# Designing a minibinder against a Cyclobacterium redoxin

The binder covers a surface of a Cyclobacterium redoxin family protein where a proline and a phenylalanine sit at the start of a helix, beside a cysteine-bearing loop. Polar and charged residues surround this patch. All structures and binding effects described here are computed estimates, with no experimental test behind them.

Target sequence: MVFFLWAFVAYGQKITNLELVDAFTGQRISTSKQGAAKTMVFVFTSMNCPFAKLYEDRILALHQKYGNEDLAFALVNPHAWMETENQAQMQQLHWARQAGIPFLMDPDQTFTRMCGAKKIPEAVVISSGPTGYSIVYQGAIDNNAQSAESVSVPYLNNAIQDILDRRRPGPAATRAVGCTIRPIH

Starting binder, 66 residues: MRELIEEFFERIREQYRNFMDFRRQQRENSDDKDGSKFDPRKFLKNMIEMLIDSLKYLFKKLLENQ

Structure prediction before any mutation:
Amino acid sequence: MVFFLWAFVAYGQKITNLELVDAFTGQRISTSKQGAAKTMVFVFTSMNCPFAKLYEDRILALHQKYGNEDLAFALVNPHAWMETENQAQMQQLHWARQAGIPFLMDPDQTFTRMCGAKKIPEAVVISSGPTGYSIVYQGAIDNNAQSAESVSVPYLNNAIQDILDRRRPGPAATRAVGCTIRPIH
Amino acid sequence: MRELIEEFFERIREQYRNFMDFRRQQRENSDDKDGSKFDPRKFLKNMIEMLIDSLKYLFKKLLENQ
């Protein structure tokens, strides 16, 4: 009995579909529409967080390694309410635009709150199940923001590998370190 | 206009808050096994570049307004 309750908690928060605007194209993108990618990797980021900039190459590398029509990457900006879209700041995200990674705006923070995201960068991985999408991993990209070469535990890579191997990520949650997400209120 | 200047100073304030977040999390991580010593150089480099980019944007917009 306790084992079933533990398993349910390990599946994480249910994620209902939202439509967010991709700042690169102006098009609305579904976060979790049934029939889309089985797995979605969201990385919370913003145009003004020095922590997020430390991870750009690592996010790109993960997208190049794992990204496809069944495992999609997207950036989510929870600070869209306080960051204006100007050309200089959008150029900082050129790497994502060139890679085809959408930059989804969450100006009312509905998606941010639904995920329970607290940091930039913070990864939230959702997978499609019988009752829709749920969070299967949430936390840091890895255990060393300062240096990719000094990473000893690549949390997000390992979570993606577990999902591809049809296993639950272990751990399902880790502590993200980064800029604190500023609530609208 | 004054709105451009105020936006620039708000970005400075945001970077100050980000630096204070970094410092706070360094202290919190001293209890964790993650263990990397705090080396602020890459963080500070990124913060300074973001401030310089903000200044460049301000100049561009001021020159466009003449």

The binder has two helices joined by a loop. Asn18 and Phe22 in the first helix, and Phe43, Asn46, Met47 and Met50 in the second, gather around target Pro50 and Phe51. Each candidate is compared with the parent, the best design at that point.

## Candidate 1

Changing binder phenylalanine 43 to histidine and lysine 60 to glutamate is predicted to be damaging. In the parent, Phe43 rests against target Pro50 and Phe51, while Lys60 only grazes target Gln87. The candidate has no reliable modeled placement, so its contacts are unknown. A smaller, more polar ring may suit the nonpolar patch poorly, although the charge reversal could also contribute. The starting design remains the parent.

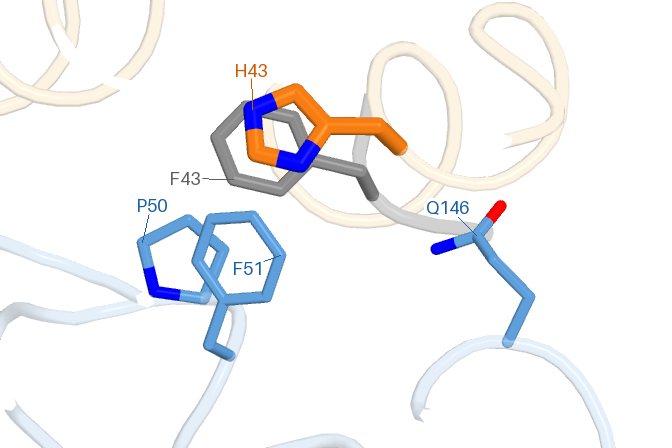
Phenylalanine 43 to histidine near target Pro50, Phe51 and Gln146, with the old side chain gray, the new one orange and target residues blue. Here and below, any dashes link polar atoms that lie close in one sampled model; only those that persist from model to model count as bonds in the text.

## Candidate 2

With methionine 50 to isoleucine and aspartate 53 to glutamate, predicted affinity is higher. Binder Ile50, in the second helix, keeps methionine's packing against target Asn48, Cys49, Pro50 and Lys53. The longer Glu53 brushes target Asn86, Ala88 and Gln89 as well as Gln92. Elsewhere, binder Arg11 meets target Asn48 and binder Tyr57 leaves target Ala88. Isoleucine may fill the same site with less flexibility to lose, but the two effects cannot be separated. Both substitutions carry forward.

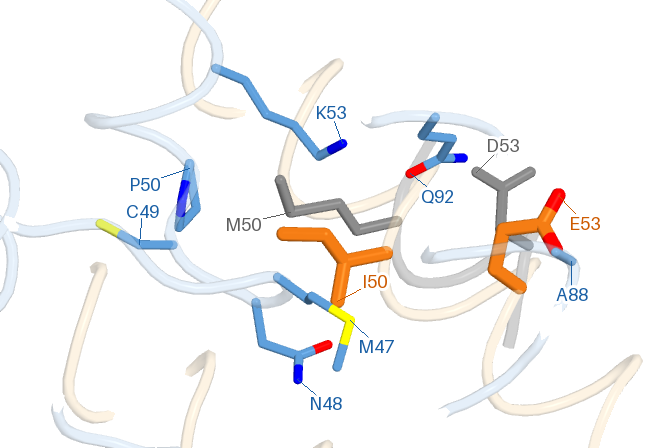
Methionine 50 to isoleucine and aspartate 53 to glutamate, with target Asn48, Cys49, Pro50, Lys53, Ala88 and Gln92.

## Candidate 3

The pairing of isoleucine 12 to valine and serine 54 to asparagine is computed to be favorable. Binder position 12 has no lasting target contact in either form. Ser54 also has none, but the longer Asn54 hydrogen-bonds to target Asn48, while binder Arg11 loses its packing there. The new bond between amides is a plausible source of the gain, though it is not tested alone. This candidate becomes the parent.

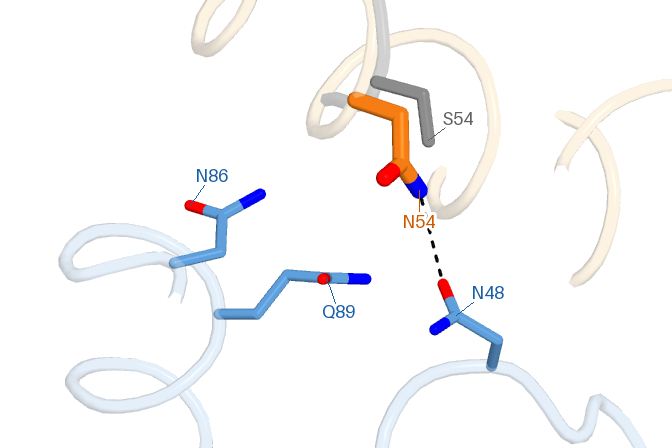
Serine 54 to asparagine, with target Asn48, Asn86 and Gln89.

## Candidate 4

Predicted affinity is far lower with glutamate 53 to tyrosine and asparagine 54 to phenylalanine. No dependable complex emerges. In the parent, these binder positions face the target's Asn48 loop and the largely polar stretch from Asn86 to Gln92. Phenylalanine cannot supply the side-chain hydrogen bond to Asn48, and adjacent aromatic rings may crowd this edge. Neither substitution is kept.

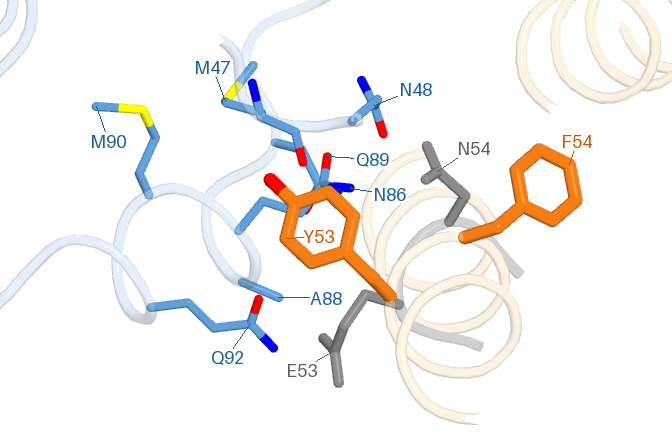
Glutamate 53 to tyrosine and asparagine 54 to phenylalanine, laid onto the parent's pose near target Asn48, Asn86, Gln89 and Gln92.

## Candidate 5

Lysine 42 to arginine, together with phenylalanine 43 to tyrosine, is predicted to be tolerated, with little net change. Binder Arg42 trades packing against target Leu54 for a hydrogen bond to the backbone of target Gln146. Tyr43 still covers target Pro50 and Phe51, suggesting that the ring does the same job with a hydroxyl attached. The parent stays.

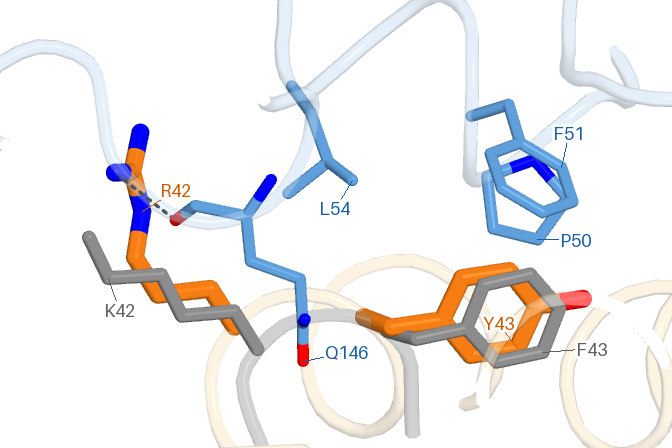
Lysine 42 to arginine and phenylalanine 43 to tyrosine, with target Pro50, Phe51, Leu54 and Gln146.

## Candidate 6

Asparagine 18 to glutamine with aspartate 21 to phenylalanine is computed to be strongly unfavorable. In the parent's first helix, Asn18 fits against target Pro50 and Cys179 and hydrogen-bonds to the backbone of target Asn48, while Asp21 hydrogen-bonds to target Thr180. The candidate cannot be placed with confidence. A longer amide may overfill a snug site, or a bulky ring may obstruct the neighboring target loop. Both substitutions are dropped.

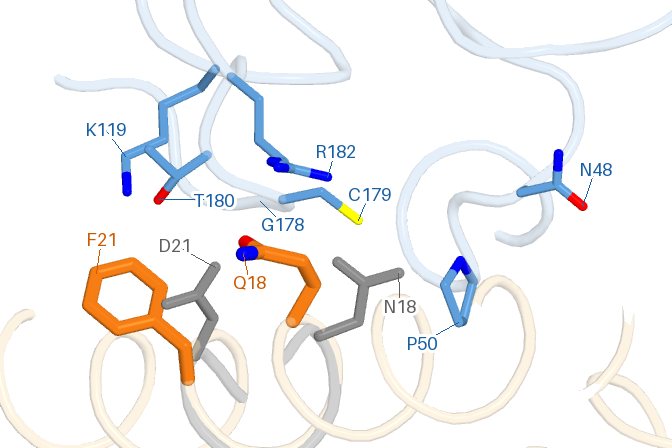
Asparagine 18 to glutamine and aspartate 21 to phenylalanine, laid onto the parent's pose near target Asn48, Pro50, Cys179 and Thr180.

## Candidate 7

Aspartate 21 to glutamate, arginine 23 to leucine, glutamine 25 to serine and aspartate 39 to asparagine are together predicted to be advantageous. Binder Glu21 gives up the hydrogen bonds to target Thr180, instead lying against target Phe51 and forming a salt bridge with target Lys119. Ser25 loses glutamine's bond to target Gly178 and only skims Val177, and position 23 stays clear of the target.

In the binder's loop, Asn39 makes a backbone hydrogen bond to target Gln146, which binder Gln26 now also touches. Binder Asn18 loses its bond to target Asn48, and binder Arg24 no longer crowds the like charge of target Lys119. Better charge matching and a closer loop may explain the gain, though no single substitution can be credited. All four enter the parent.

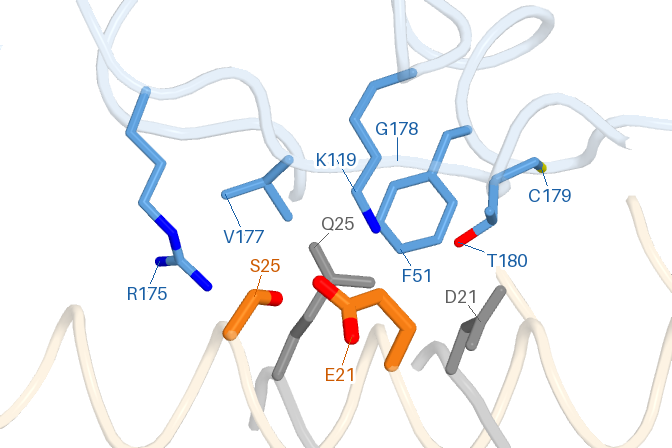
Aspartate 21 to glutamate and glutamine 25 to serine, with target Phe51, Lys119, Val177, Gly178 and Thr180.

## Candidate 8

Predicted affinity is essentially unchanged by arginine 41 to alanine and methionine 47 to serine. Binder position 41 stays off the interface, and Ser47 retains only a trace of methionine's contact with target Pro50. Binder Glu14 gains a salt bridge to target Arg182 as binder Glu21 loses its bridge to target Lys119. Met47 thus appears dispensable, perhaps because its neighbors still cover the proline. The parent is retained.

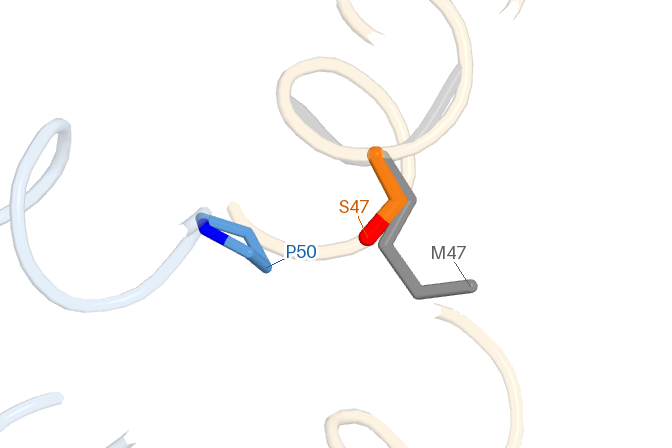
Methionine 47 to serine beside target Pro50.

## Candidate 9

Combining asparagine 29 to arginine, phenylalanine 38 to leucine, phenylalanine 43 to asparagine and asparagine 46 to glutamate is predicted to be severely damaging. The model finds no trustworthy bound arrangement. Binder Asn29 and Phe38 make only glancing contacts in the parent, but Phe43 and Asn46 both sit on target Pro50. Asparagine at 43 removes a broad nonpolar surface, and glutamate at 46 cannot donate a side-chain hydrogen bond to the proline's carbonyl. These are the likeliest causes, and the whole set is discarded.

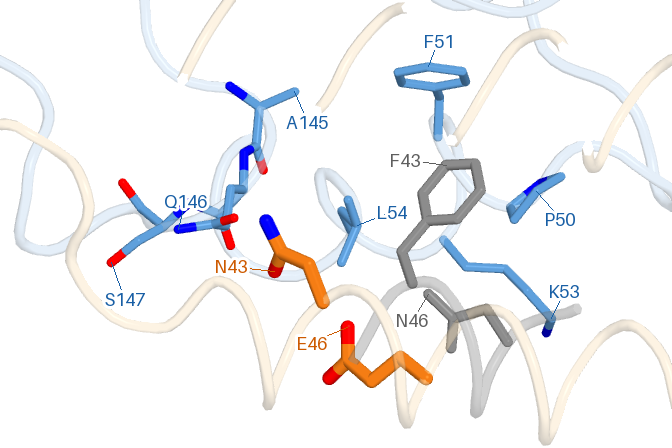
Phenylalanine 43 to asparagine and asparagine 46 to glutamate, laid onto the parent's pose near target Pro50, Phe51, Lys53 and Leu54.

## Candidate 10

Glutamine 15 to leucine and glutamate 53 to isoleucine are computed to be neutral as a pair. Binder Leu15 replaces a hydrogen bond to the backbone of target Asn48 with packing against target Pro50, and Ile53 settles against target Gln89 and Gln92. Binder Glu14 and Glu49 gain salt bridges while Glu21 loses its own. The added packing may simply offset the lost polar contacts. The parent stands.

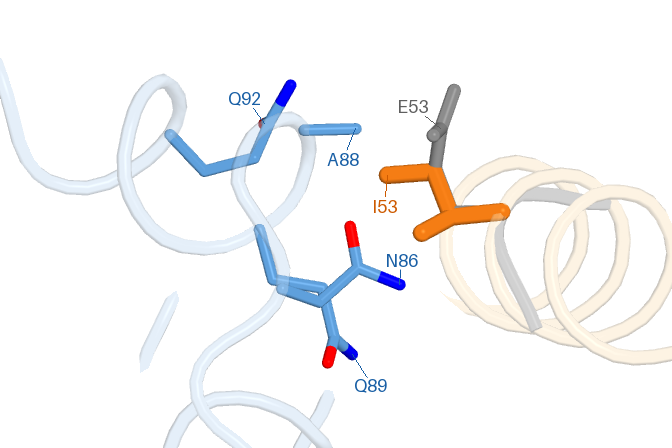
Glutamate 53 to isoleucine, with target Asn86, Ala88, Gln89 and Gln92.

## Candidate 11

With arginine 17 to histidine and glutamate 28 to aspartate, predicted affinity holds about level. Binder position 17 no longer sets a positive charge beside target Arg182, although binder Arg11 now does, and binder Glu14 pairs with that target arginine. The shorter Asp28 loses the salt bridge to target Arg175. These charge interactions may balance or may each matter little. Neither substitution is adopted.

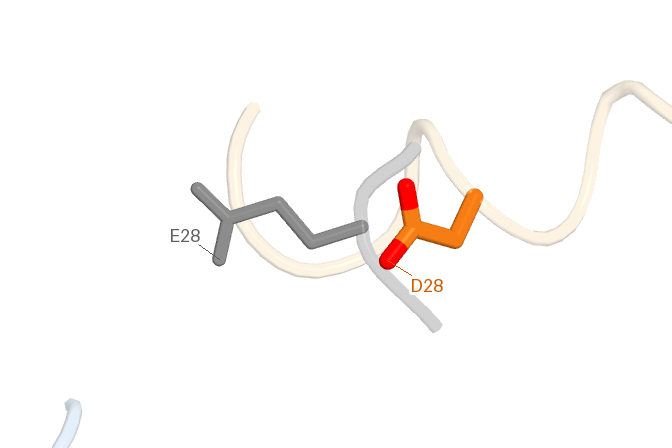
Glutamate 28 to aspartate, with the old binder laid onto the new pose and no target residue near enough to draw.

## Candidate 12

Arginine 17 to glutamate plus phenylalanine 22 to tyrosine is predicted to be tolerated, without a clear gain. Binder Glu17 removes the like-charge pairing with target Arg182 but forms no steady contact in its place. Tyr22 stays against target Phe51 and hydrogen-bonds to target Gln146. That bond may do little more than replace one to water. The parent is unchanged.

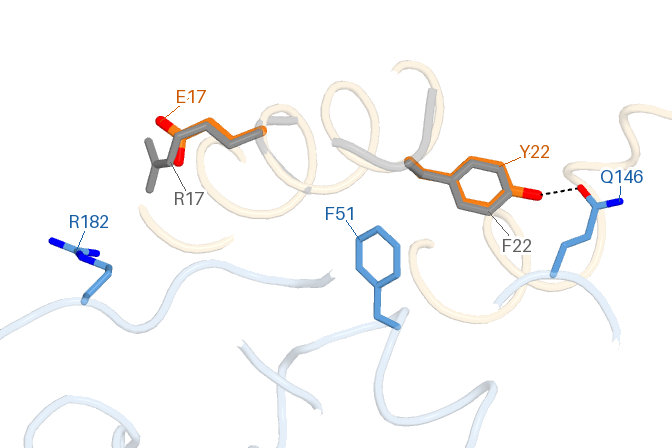
Arginine 17 to glutamate and phenylalanine 22 to tyrosine, with target Phe51, Gln146 and Arg182.

## Candidate 13

For glutamate 21 to glutamine, phenylalanine 38 to tryptophan, glutamate 53 to threonine and asparagine 54 to leucine, predicted affinity is much lower. Binder Gln21 keeps target Phe51 but exchanges the Lys119 salt bridge for a hydrogen bond to Thr180. Trp38 still only grazes target Gln146, and Thr53 lies against target Ala88 and Gln89. Leu54 loses the bond to target Asn48, and binder Tyr57 leaves target Thr84.

The salt bridge also disappears in neutral candidates, so suspicion falls more on position 54, where a large nonpolar residue again accompanies a steep drop. The contacts do not fully explain its size. The candidate is set aside.

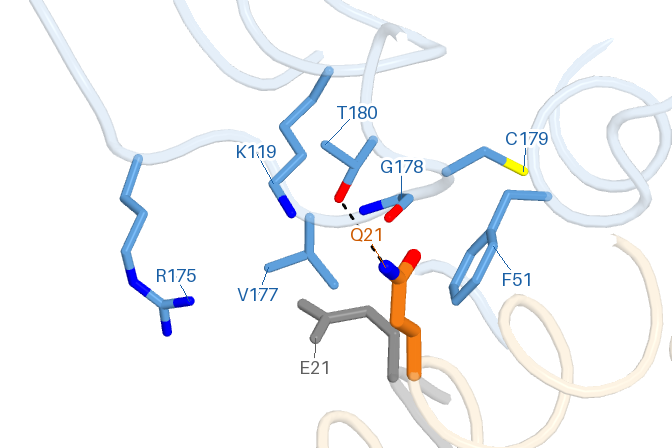
Glutamate 21 to glutamine, with target Phe51, Lys119, Val177 and Thr180.

## Candidate 14

Glutamate 10 to phenylalanine, phenylalanine 22 to tyrosine, phenylalanine 43 to methionine and tyrosine 57 to leucine leave predicted affinity about the same. Binder Phe10 rests on target Arg182 in place of a salt bridge, and Tyr22 again bonds to target Gln146. Leu57 keeps target Thr84 but loses Asn86. Met43 preserves the packing against target Pro50 and Phe51, suggesting that this site needs nonpolar bulk more than a ring. The parent remains.

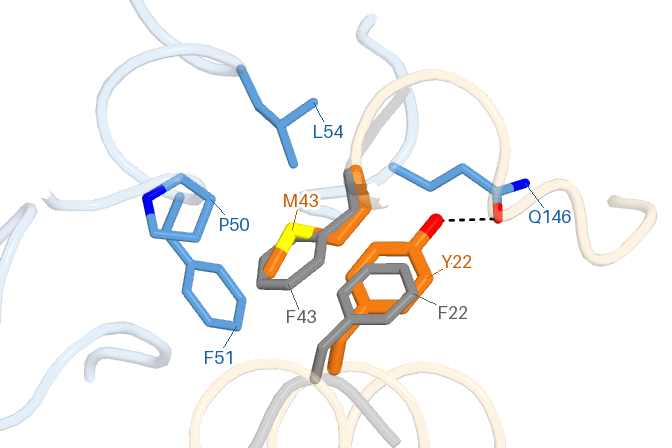
Phenylalanine 22 to tyrosine and phenylalanine 43 to methionine, with target Pro50, Phe51, Leu54 and Gln146.

## Candidate 15

The computed effect of arginine 17 to lysine and aspartate 34 to leucine is negligible. Binder Lys17 makes no steady contact, and Leu34, in the loop, loses aspartate's hydrogen bond to target Asn144. Target Arg182 switches partners from binder Glu10 to Glu14, and binder Glu21 loses its salt bridge but meets target Val177. These outer polar contacts appear exchangeable. Nothing carries forward.

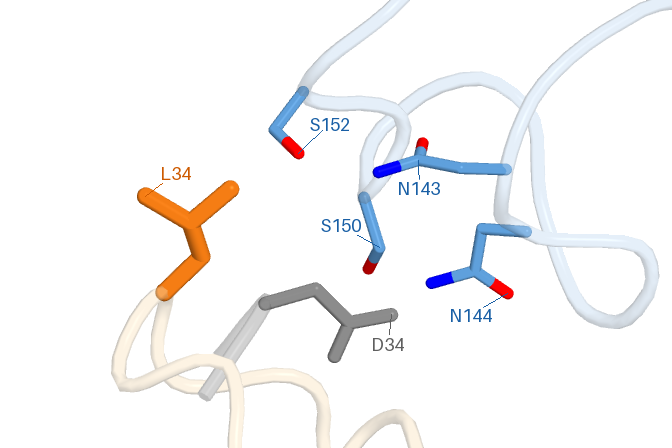
Aspartate 34 to leucine, with target Asn143, Asn144, Ser150 and Ser152.

## Candidate 16

Serine 36 to threonine and glutamate 53 to asparagine are predicted to be tolerated, with no real shift. Binder Thr36 keeps the hydrogen bond to target Asn144 and adds contact with target Ser150. Asn53 lies against target Ala88 and Gln89 and makes a backbone hydrogen bond to Asn86. These extra contacts at the margins seem to add little, and the parent is kept.

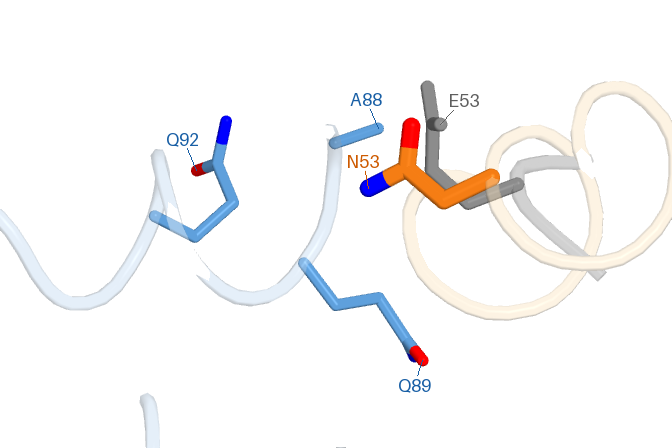
Glutamate 53 to asparagine, with target Ala88, Gln89 and Gln92.

## The resulting design

The best design is candidate 7, which also carries the substitutions of candidates 2 and 3. Its predicted affinity is far higher than that of the starting binder, and its interface is modeled with confidence.

Final sequence: MRELIEEFFERVREQYRNFMEFLRSQRENSDDKDGSKFNPRKFLKNMIEILIENLKYLFKKLLENQ

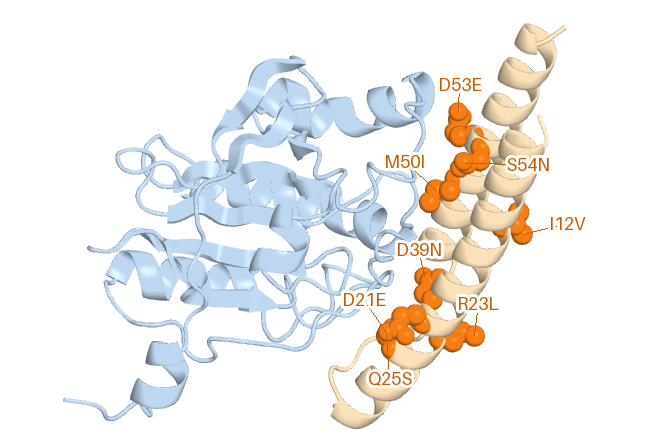
The final complex, with the target pale blue, the binder pale orange and side chains that differ from the start shown as orange spheres.

## What the target wants from a binder

The predictions favor nonpolar cover over target Pro50 and Phe51: phenylalanine or tyrosine at binder position 22, phenylalanine, tyrosine or methionine at 43, and isoleucine at 50. They favor compact amides around that center, with binder Asn18 against target Pro50 and Cys179, Asn46 bonding to the Pro50 backbone, and Asn54 reaching target Asn48. Binder Glu21 near target Lys119 and a loop lying along target Asn144 and Gln146 accompany the best result, although the salt bridge itself appears expendable.

Binder positions 17, 28, 34, 47 and 53 accept some variation with little predicted effect. The changes to avoid are histidine or asparagine at 43, large nonpolar residues at 54, glutamate at 46, and glutamine at 18 paired with phenylalanine at 21. Each appears only alongside other substitutions, so these cautions remain inferences from the modeled combinations.